User: An arginine stands beside a patch of leucines and prolines on this target, a cupin domain-containing protein. What does the site ask of a 73-residue minibinder?

Target: MLRRLDPERELVTFDGSRIVEVLGRVATDNAAMSVARIVMPAGRGQPLRRNRFHEVLIVVEGSCEVALPTGTLVLRPNDVLELPALTLYAECGGANGCVAWAICTPAFSRDLVEFLA

Starting binder: MKRLPEEVKERFRRGARRKAERNYPDGEVSRLLLSRLDKYLEGIDEEAREILRFYARVVLKDPEAERRVREYE

Structure prediction before any mutation:
């Protein structure tokens, strides 16, 4: 089934990121996986976190910085980052912001995200 | 693991406040994040120390804070 972005489903997070789920618990009642488009503002980011889902982040436009225990990565268009469950990380948009897709298995839920500091 | 001295905890708090003021002008978000940090600062378990070391290195970018945490392991 074709899925399209629905601007009326856009959520704005406390760091200013804009998120539209196209597949998942809310959009399609799918608990097995979710797919969302994320627009991250430049230079602002989310706190240190870990998730109880496996995440794949795919950058489409701009850049994203992802801080990991092993070092900081800069993701550029067409980069794919795999973040296994329980990985400690922090992310923020680069100097010109970032447009990315996030794929989560199982599907994203706020209850599966732990913000740490 | 040993408890962190107050001076080490205060180093983390100062860095975290500066970061929070810059990134989260909404005081409610800042208070929540600082409260979670305090929980780890009072901890003596490996998980708390792993989080503090990572926070010092990549969020605060403060190698001395990271070094001080290691001294109490």
């Amino acid at each position: 089934m074709l899925r399209r972005l629905d601007p009326e489903r856009e959520l704005v997070t406390f760091d200013g990121s804009r998120i539209v789920e196209v597949l998942g618990r809310v959009a399609t009642d799918n608990a097995a996986m979710s797919v969302a488009r994320i627009v991250m503002p430049a230079g602002r980011g989310q706190p240190l976190r870990r998730n109880r889902f496996h995440e794949v982040l795919i950058v489409v436009e701009g850049s994203c910085e992802v801080a990991l225990p092993t070092g900081t990565l800069v993701l550029r268009p067409n980069d794919v980052l795999e973040l296994p469950a329980l990985t400690l990380y922090a992310e923020c948009g680069g100097a010109n912001g970032c447009v990315a897709w996030a794929i989560c298995t199982p599907a994203f839920s706020r209850d599966l995200v732990e913000f740490l500091a | 693991m040993k408890r962190l001295p107050e001076e080490v905890k205060e180093r983390f708090r100062r860095g975290a406040r500066r970061k929070a003021e810059r990134n989260y002008p909404d005081g409610e978000v800042s208070r929540l994040l600082l409260s979670r940090l305090d929980k780890y600062l009072e901890g003596i378990d490996e998980e708390a120390r792993e989080i503090l070391r990572f926070y010092a290195r990549v969020v605060l970018k403060d190698p001395e804070a990271e070094r001080r945490v290691r001294e109490y392991e």

Advisor: All structures and outcomes here come from computational predictions of the interface, not from measurement. Initially, binder Glu47 pairs with that arginine, Arg50, while binder Phe54 lies on the hydrophobic patch. Each mutant is made from and compared with the template, the best design so far.

User: Does binding rise after Y24M/F54D/R57S?

Advisor: No, it is predicted to fall. In the template, Tyr24 touches target Phe14 and Pro47, Phe54 covers the patch, and Arg57 hydrogen-bonds to target Pro69's backbone. The mutant cannot be placed reliably, though burying aspartate among leucines is plausibly costly.

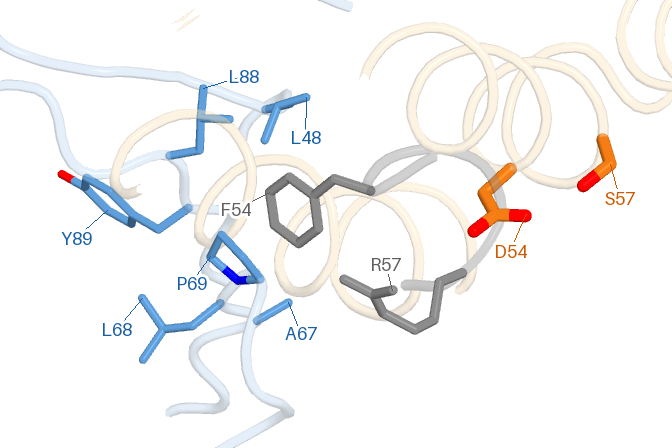
F54D/R57S is overlaid on the template's pose near target Leu48, Pro69 and Leu88, with old side chains gray, new ones orange and target residues blue. These views use one predicted model apiece and draw its polar contacts as dashes; the text goes by what most predictions agree on, which may be fewer bonds.

User: How does Y40I/F54N look for binding?

Advisor: Poor; predicted binding deteriorates. Tyr40, which rests on target Leu116, is replaced, and a polar group again takes Phe54's place. With the new pose uncertain, neither mutation can be singled out.

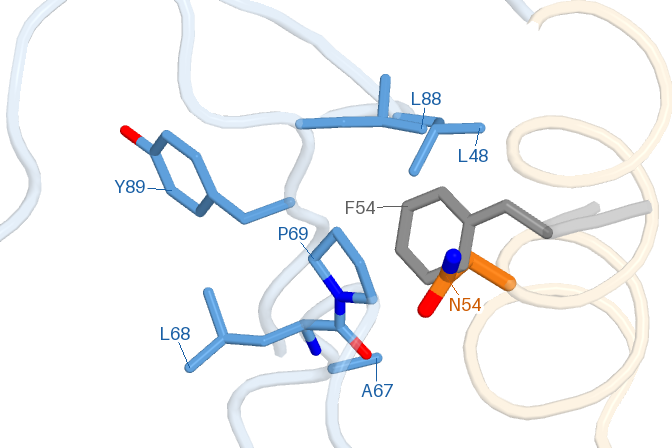
F54N is shown with target Leu48, Pro69 and Leu88.

User: Where does F54A land relative to the template?

Advisor: Above it in predicted binding, so it becomes the template. Ala54 keeps only the contact with target Leu88, but binder Val58 gains target Leu48 and Leu68, and binder Arg57 settles against target Pro69. The bulky ring may have held its helix away from the surface.

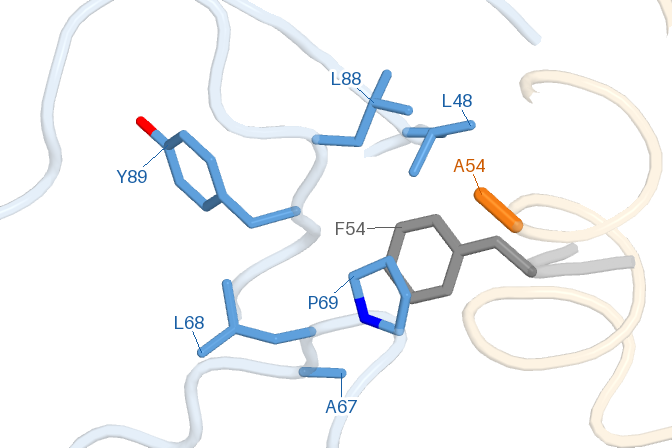
F54A is shown with target Leu48, Leu68, Pro69 and Leu88.

User: How should K19W/R68L rank?

Advisor: Far above the template in predicted binding, and both mutations carry forward. Lys19 has no stable partner, whereas Trp19 lies against target Gln46 and Pro47. Binder position 68 makes no lasting contact either way, so the likelier contributor is tryptophan, whose flat face suits a proline ring. Binder Asn23 also gains a hydrogen bond to target Gly45's backbone.

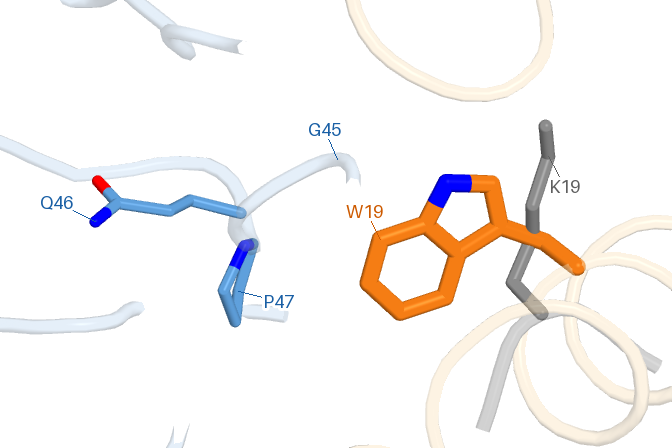
K19W is shown with target Gly45, Gln46 and Pro47.

User: What's the binding verdict on Y24G/R36K/E47D?

Advisor: Unfavorable: much weaker predicted binding. Tyr24 packs against target Phe14, Asp15 and Arg44 and hydrogen-bonds to Gly45, while glycine only grazes Arg44. Binder Lys36 and Asp47 preserve their predecessors' contacts, which points toward the missing ring.

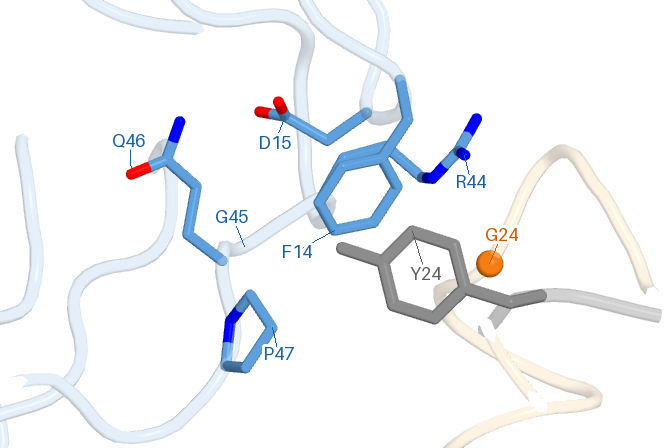
Y24G is shown with target Phe14, Asp15, Arg44 and Gly45.

User: Does binding rise after R36A/Y55M/V59L?

Advisor: No, it is predicted to fall sharply, with no dependable pose. The template's Arg36 holds target Phe115 and Leu116, its Tyr55 meets target Leu48 and Ala117, and its Val59 also meets Leu48. Disturbing them together may loosen the grip on these strands.

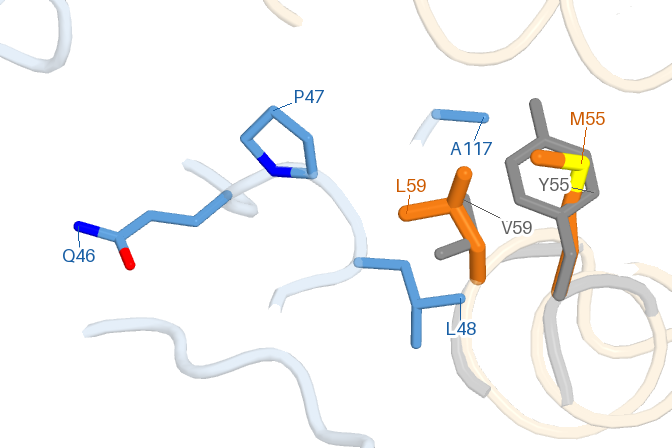
Y55M/V59L is overlaid on the template's pose near target Leu48 and Ala117.

User: How does N23D/L33V/I51E look?

Advisor: Very poor; modelled binding deteriorates greatly and the placement is uncertain. Aspartate's side chain cannot donate Asn23's hydrogen bond to target Gly45, valine offers less reach toward target Pro47, and glutamate brings charge where Ile51 meets target Leu116. Any could contribute.

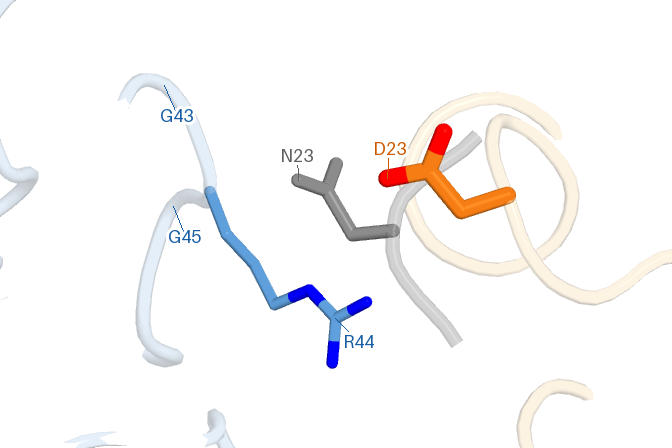
N23D is shown with target Gly43, Arg44 and Gly45.

User: Where does L33V/V58A land?

Advisor: Below the template, by prediction. Binder position 33 keeps target Ala117 but loses Pro47. Position 58 keeps target Ala67 and Leu68 but loses Leu48, Pro69, Tyr89 and Ala90. Both smaller side chains appear to leave hydrophobic surface uncovered.

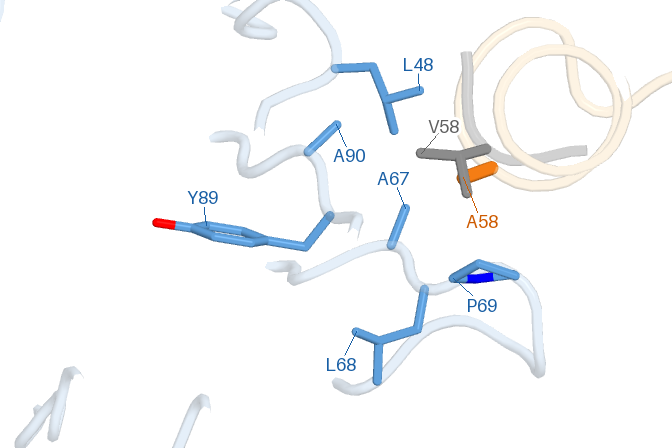
V58A is shown with target Leu48, Ala67, Leu68 and Ala90.

User: How should Y24G/Y40S/V58L rank?

Advisor: Below the template in computed binding. Gly24 gives up most of tyrosine's loop contacts, and Ser40 loses target Leu116. Although larger than valine, Leu58 retains only target Ala67, Leu68 and Pro69, suggesting that shape matters here.

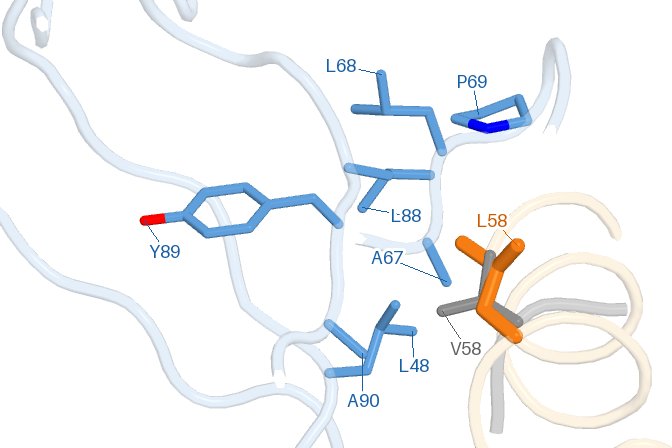
V58L is shown with target Leu48, Ala67, Leu68 and Pro69.

User: What's the verdict on I51L/V58A?

Advisor: Unfavorable: binding is expected to be far weaker. Leu51 touches target Leu116 as isoleucine does, but Ala58 reaches only target Ala67. Losing valine's broad coverage again seems costly, though a contribution from Leu51 remains possible.

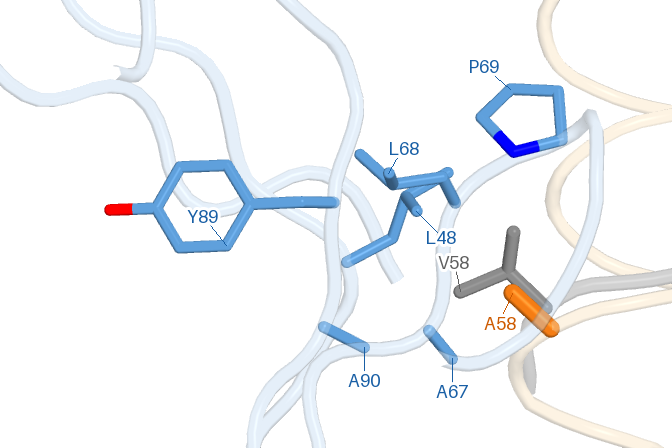
V58A is shown with target Ala67, Pro69 and Tyr89.

User: Does binding rise after N23D/Y24K/K61E?

Advisor: No, predicted binding drops steeply, and no trustworthy pose emerges. The template's Asn23 and Tyr24 both hydrogen-bond to target Gly45, whereas its Lys61 merely brushes target Ala67 and Thr72. The first two mutations are therefore the stronger suspects.

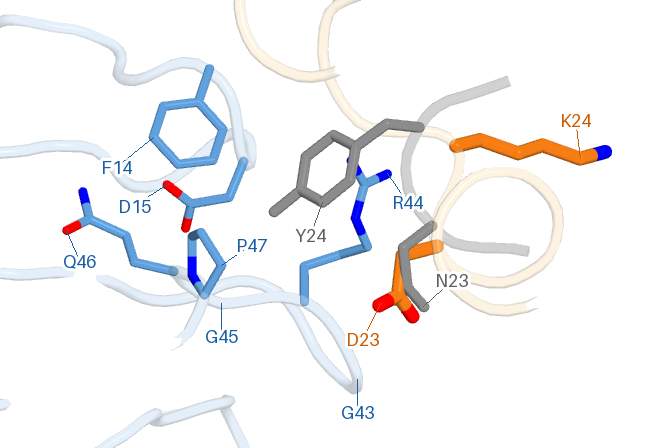
N23D/Y24K is shown with target Phe14, Arg44 and Gly45.

User: How does Y24E/E47Y/R57L look?

Advisor: Poor; computed binding deteriorates greatly. Of tyrosine's partners, Glu24 keeps only target Phe14. Tyr47 trades the salt bridge for hydrogen bonds to target Arg50 and Glu114, while Leu57 still touches target Pro69. Lost loop packing and lost charge pairing may both matter.

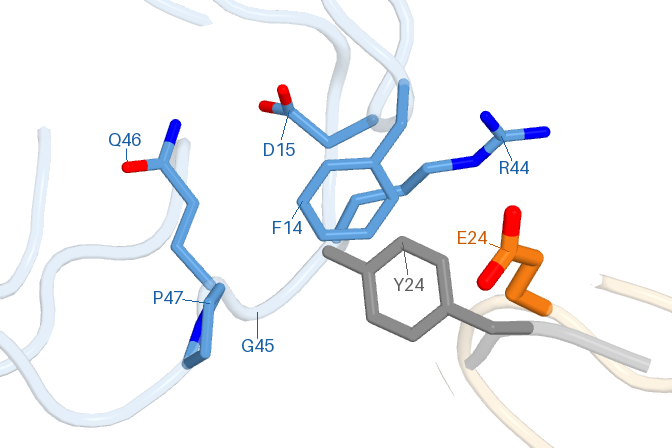
Y24E is shown with target Phe14, Asp15 and Arg44.

User: Where does L37F/E47D land?

Advisor: Far below the template in predicted binding. Phe37 presses on target Ala117, which leucine only skims, and Asp47 still pairs with target Arg50. However, binder Arg36 loses its hydrogen bond to target Phe115, and binder Ala54 loses target Leu48. The larger ring may displace its neighbours.

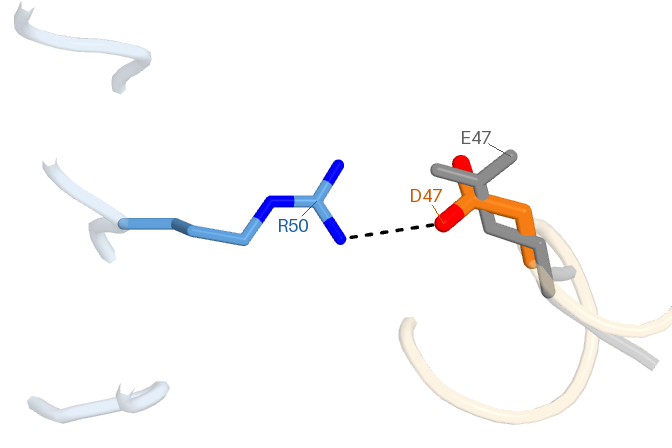
E47D is shown with target Arg50.

User: How should P25Y/R36K/A54V rank?

Advisor: Above the template in modelled binding, and all three carry forward. Unlike Pro25, Tyr25 engages the target, taking over Tyr24's packing against target Phe14, Asp15 and Arg44 and hydrogen-bonding to Gly45. Binder Tyr24 now bonds to Arg44 through its own backbone. Val54 adds target Pro69 to alanine's Leu48 and Leu88 contacts, while Lys36 keeps target Leu116 but loses the Phe115 bond. Either Tyr25 or Val54 could explain the gain.

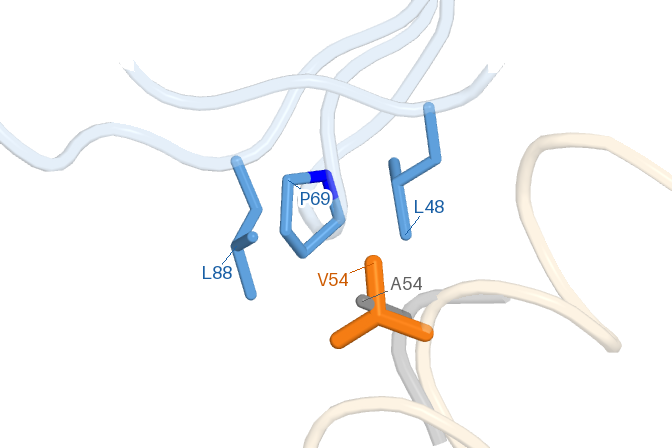
A54V is shown with target Leu48, Pro69 and Leu88.

User: What's the verdict on E46P?

Advisor: Unfavorable: weaker predicted binding. Neither residue contacts the target consistently, but binder Lys36 loses target Leu116. Proline might disturb its helix, although the contacts offer no direct explanation.

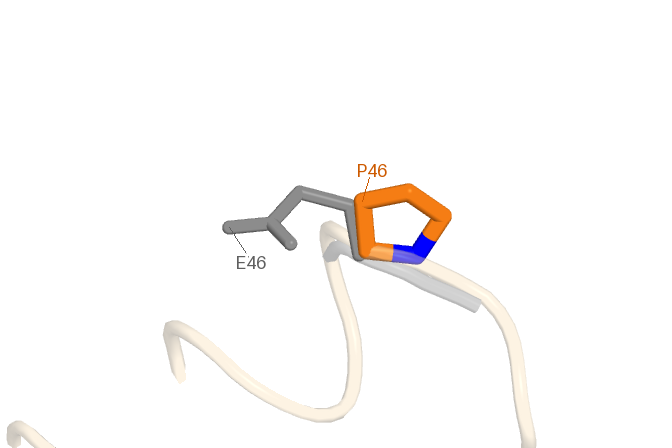
E46P is shown with no target residue close enough to draw.

User: Does binding rise after Y24E/E47R?

Advisor: No, it is expected to fall a long way. Arg47 replaces the salt bridge with a positive charge near target Arg50, making repulsion a likely cause. Glu24 preserves the backbone bond to target Arg44, though binder Tyr25 stops packing there.

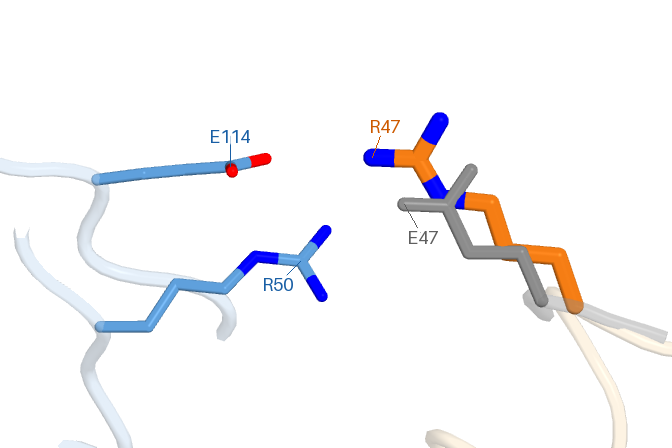
E47R is shown with target Arg50 and Glu114.

User: How does G27P/E46P/E47D look?

Advisor: Unremarkable, with predicted binding about unchanged, so the template stays. Binder positions 27 and 46 remain without stable partners, and Asp47 maintains the salt bridge to target Arg50. The contacts do not explain why E46P is tolerated here.

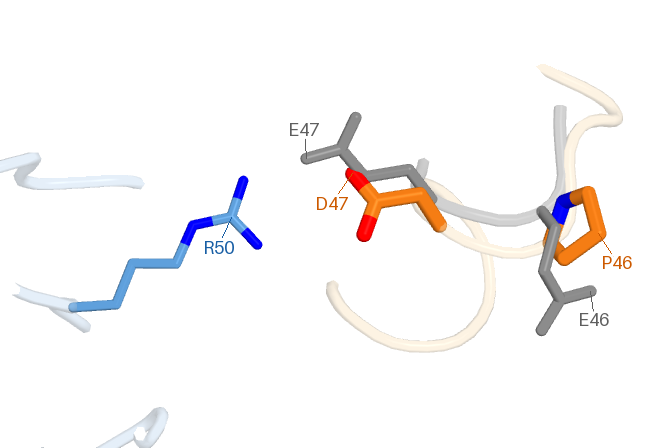
E46P/E47D is shown with target Arg50.

User: Where does Y24G/Y40L/V59T land?

Advisor: Above the template in predicted binding, and it takes over. Gly24 keeps the backbone bond to target Arg44, and the ring is probably dispensable now that binder Tyr25 does its job. Leu40 and Thr59 only graze their predecessors' partners, target Leu116 and Leu48 respectively, while binder Val58 regains Leu48. No single mutation can be credited.

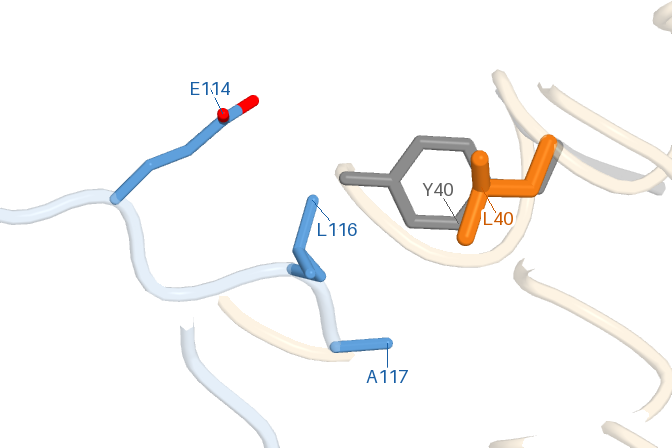
Y40L is shown with target Glu114, Leu116 and Ala117.

User: Which design is best overall, and what does this target want?

Advisor: That last mutant, K19W/Y24G/P25Y/R36K/Y40L/F54V/V59T/R68L relative to the start, has a confidently modelled interface and far better predicted binding than the starting binder.

Final binder: MKRLPEEVKERFRRGARRWAERNGYDGEVSRLLLSKLDKLLEGIDEEAREILRVYARVTLKDPEAERLVREYE

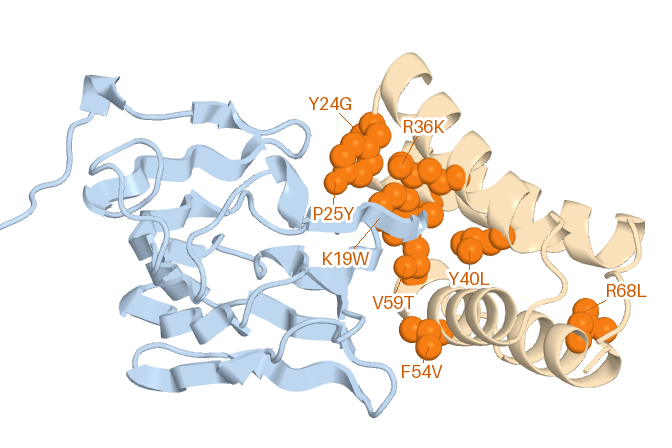
The final complex shows the target in pale blue and the binder in pale orange, with side chains that differ from the start as orange spheres.

Against the target's loops, the predictions favor aromatic binder residues: Trp19 on target Pro47, and a tyrosine, finally Tyr25, reaching target Phe14 and Arg44. Binder Asn23 supports them by hydrogen-bonding to the target backbone.

On the hydrophobic patch around target Leu48, they favor compact nonpolar side chains, with valine at binder position 58 and valine or alanine at 54. Binder Leu33, Ile51 and Tyr55 extend the packing across target Pro47, Leu116 and Ala117, and an acidic residue at binder position 47 complements target Arg50.

Although most evidence comes from combined mutations, the predictions argue against phenylalanine or polar residues at binder position 54, shrinking or enlarging Val58, a positive charge at 47, and removing the loop tyrosine without another ring to take its place.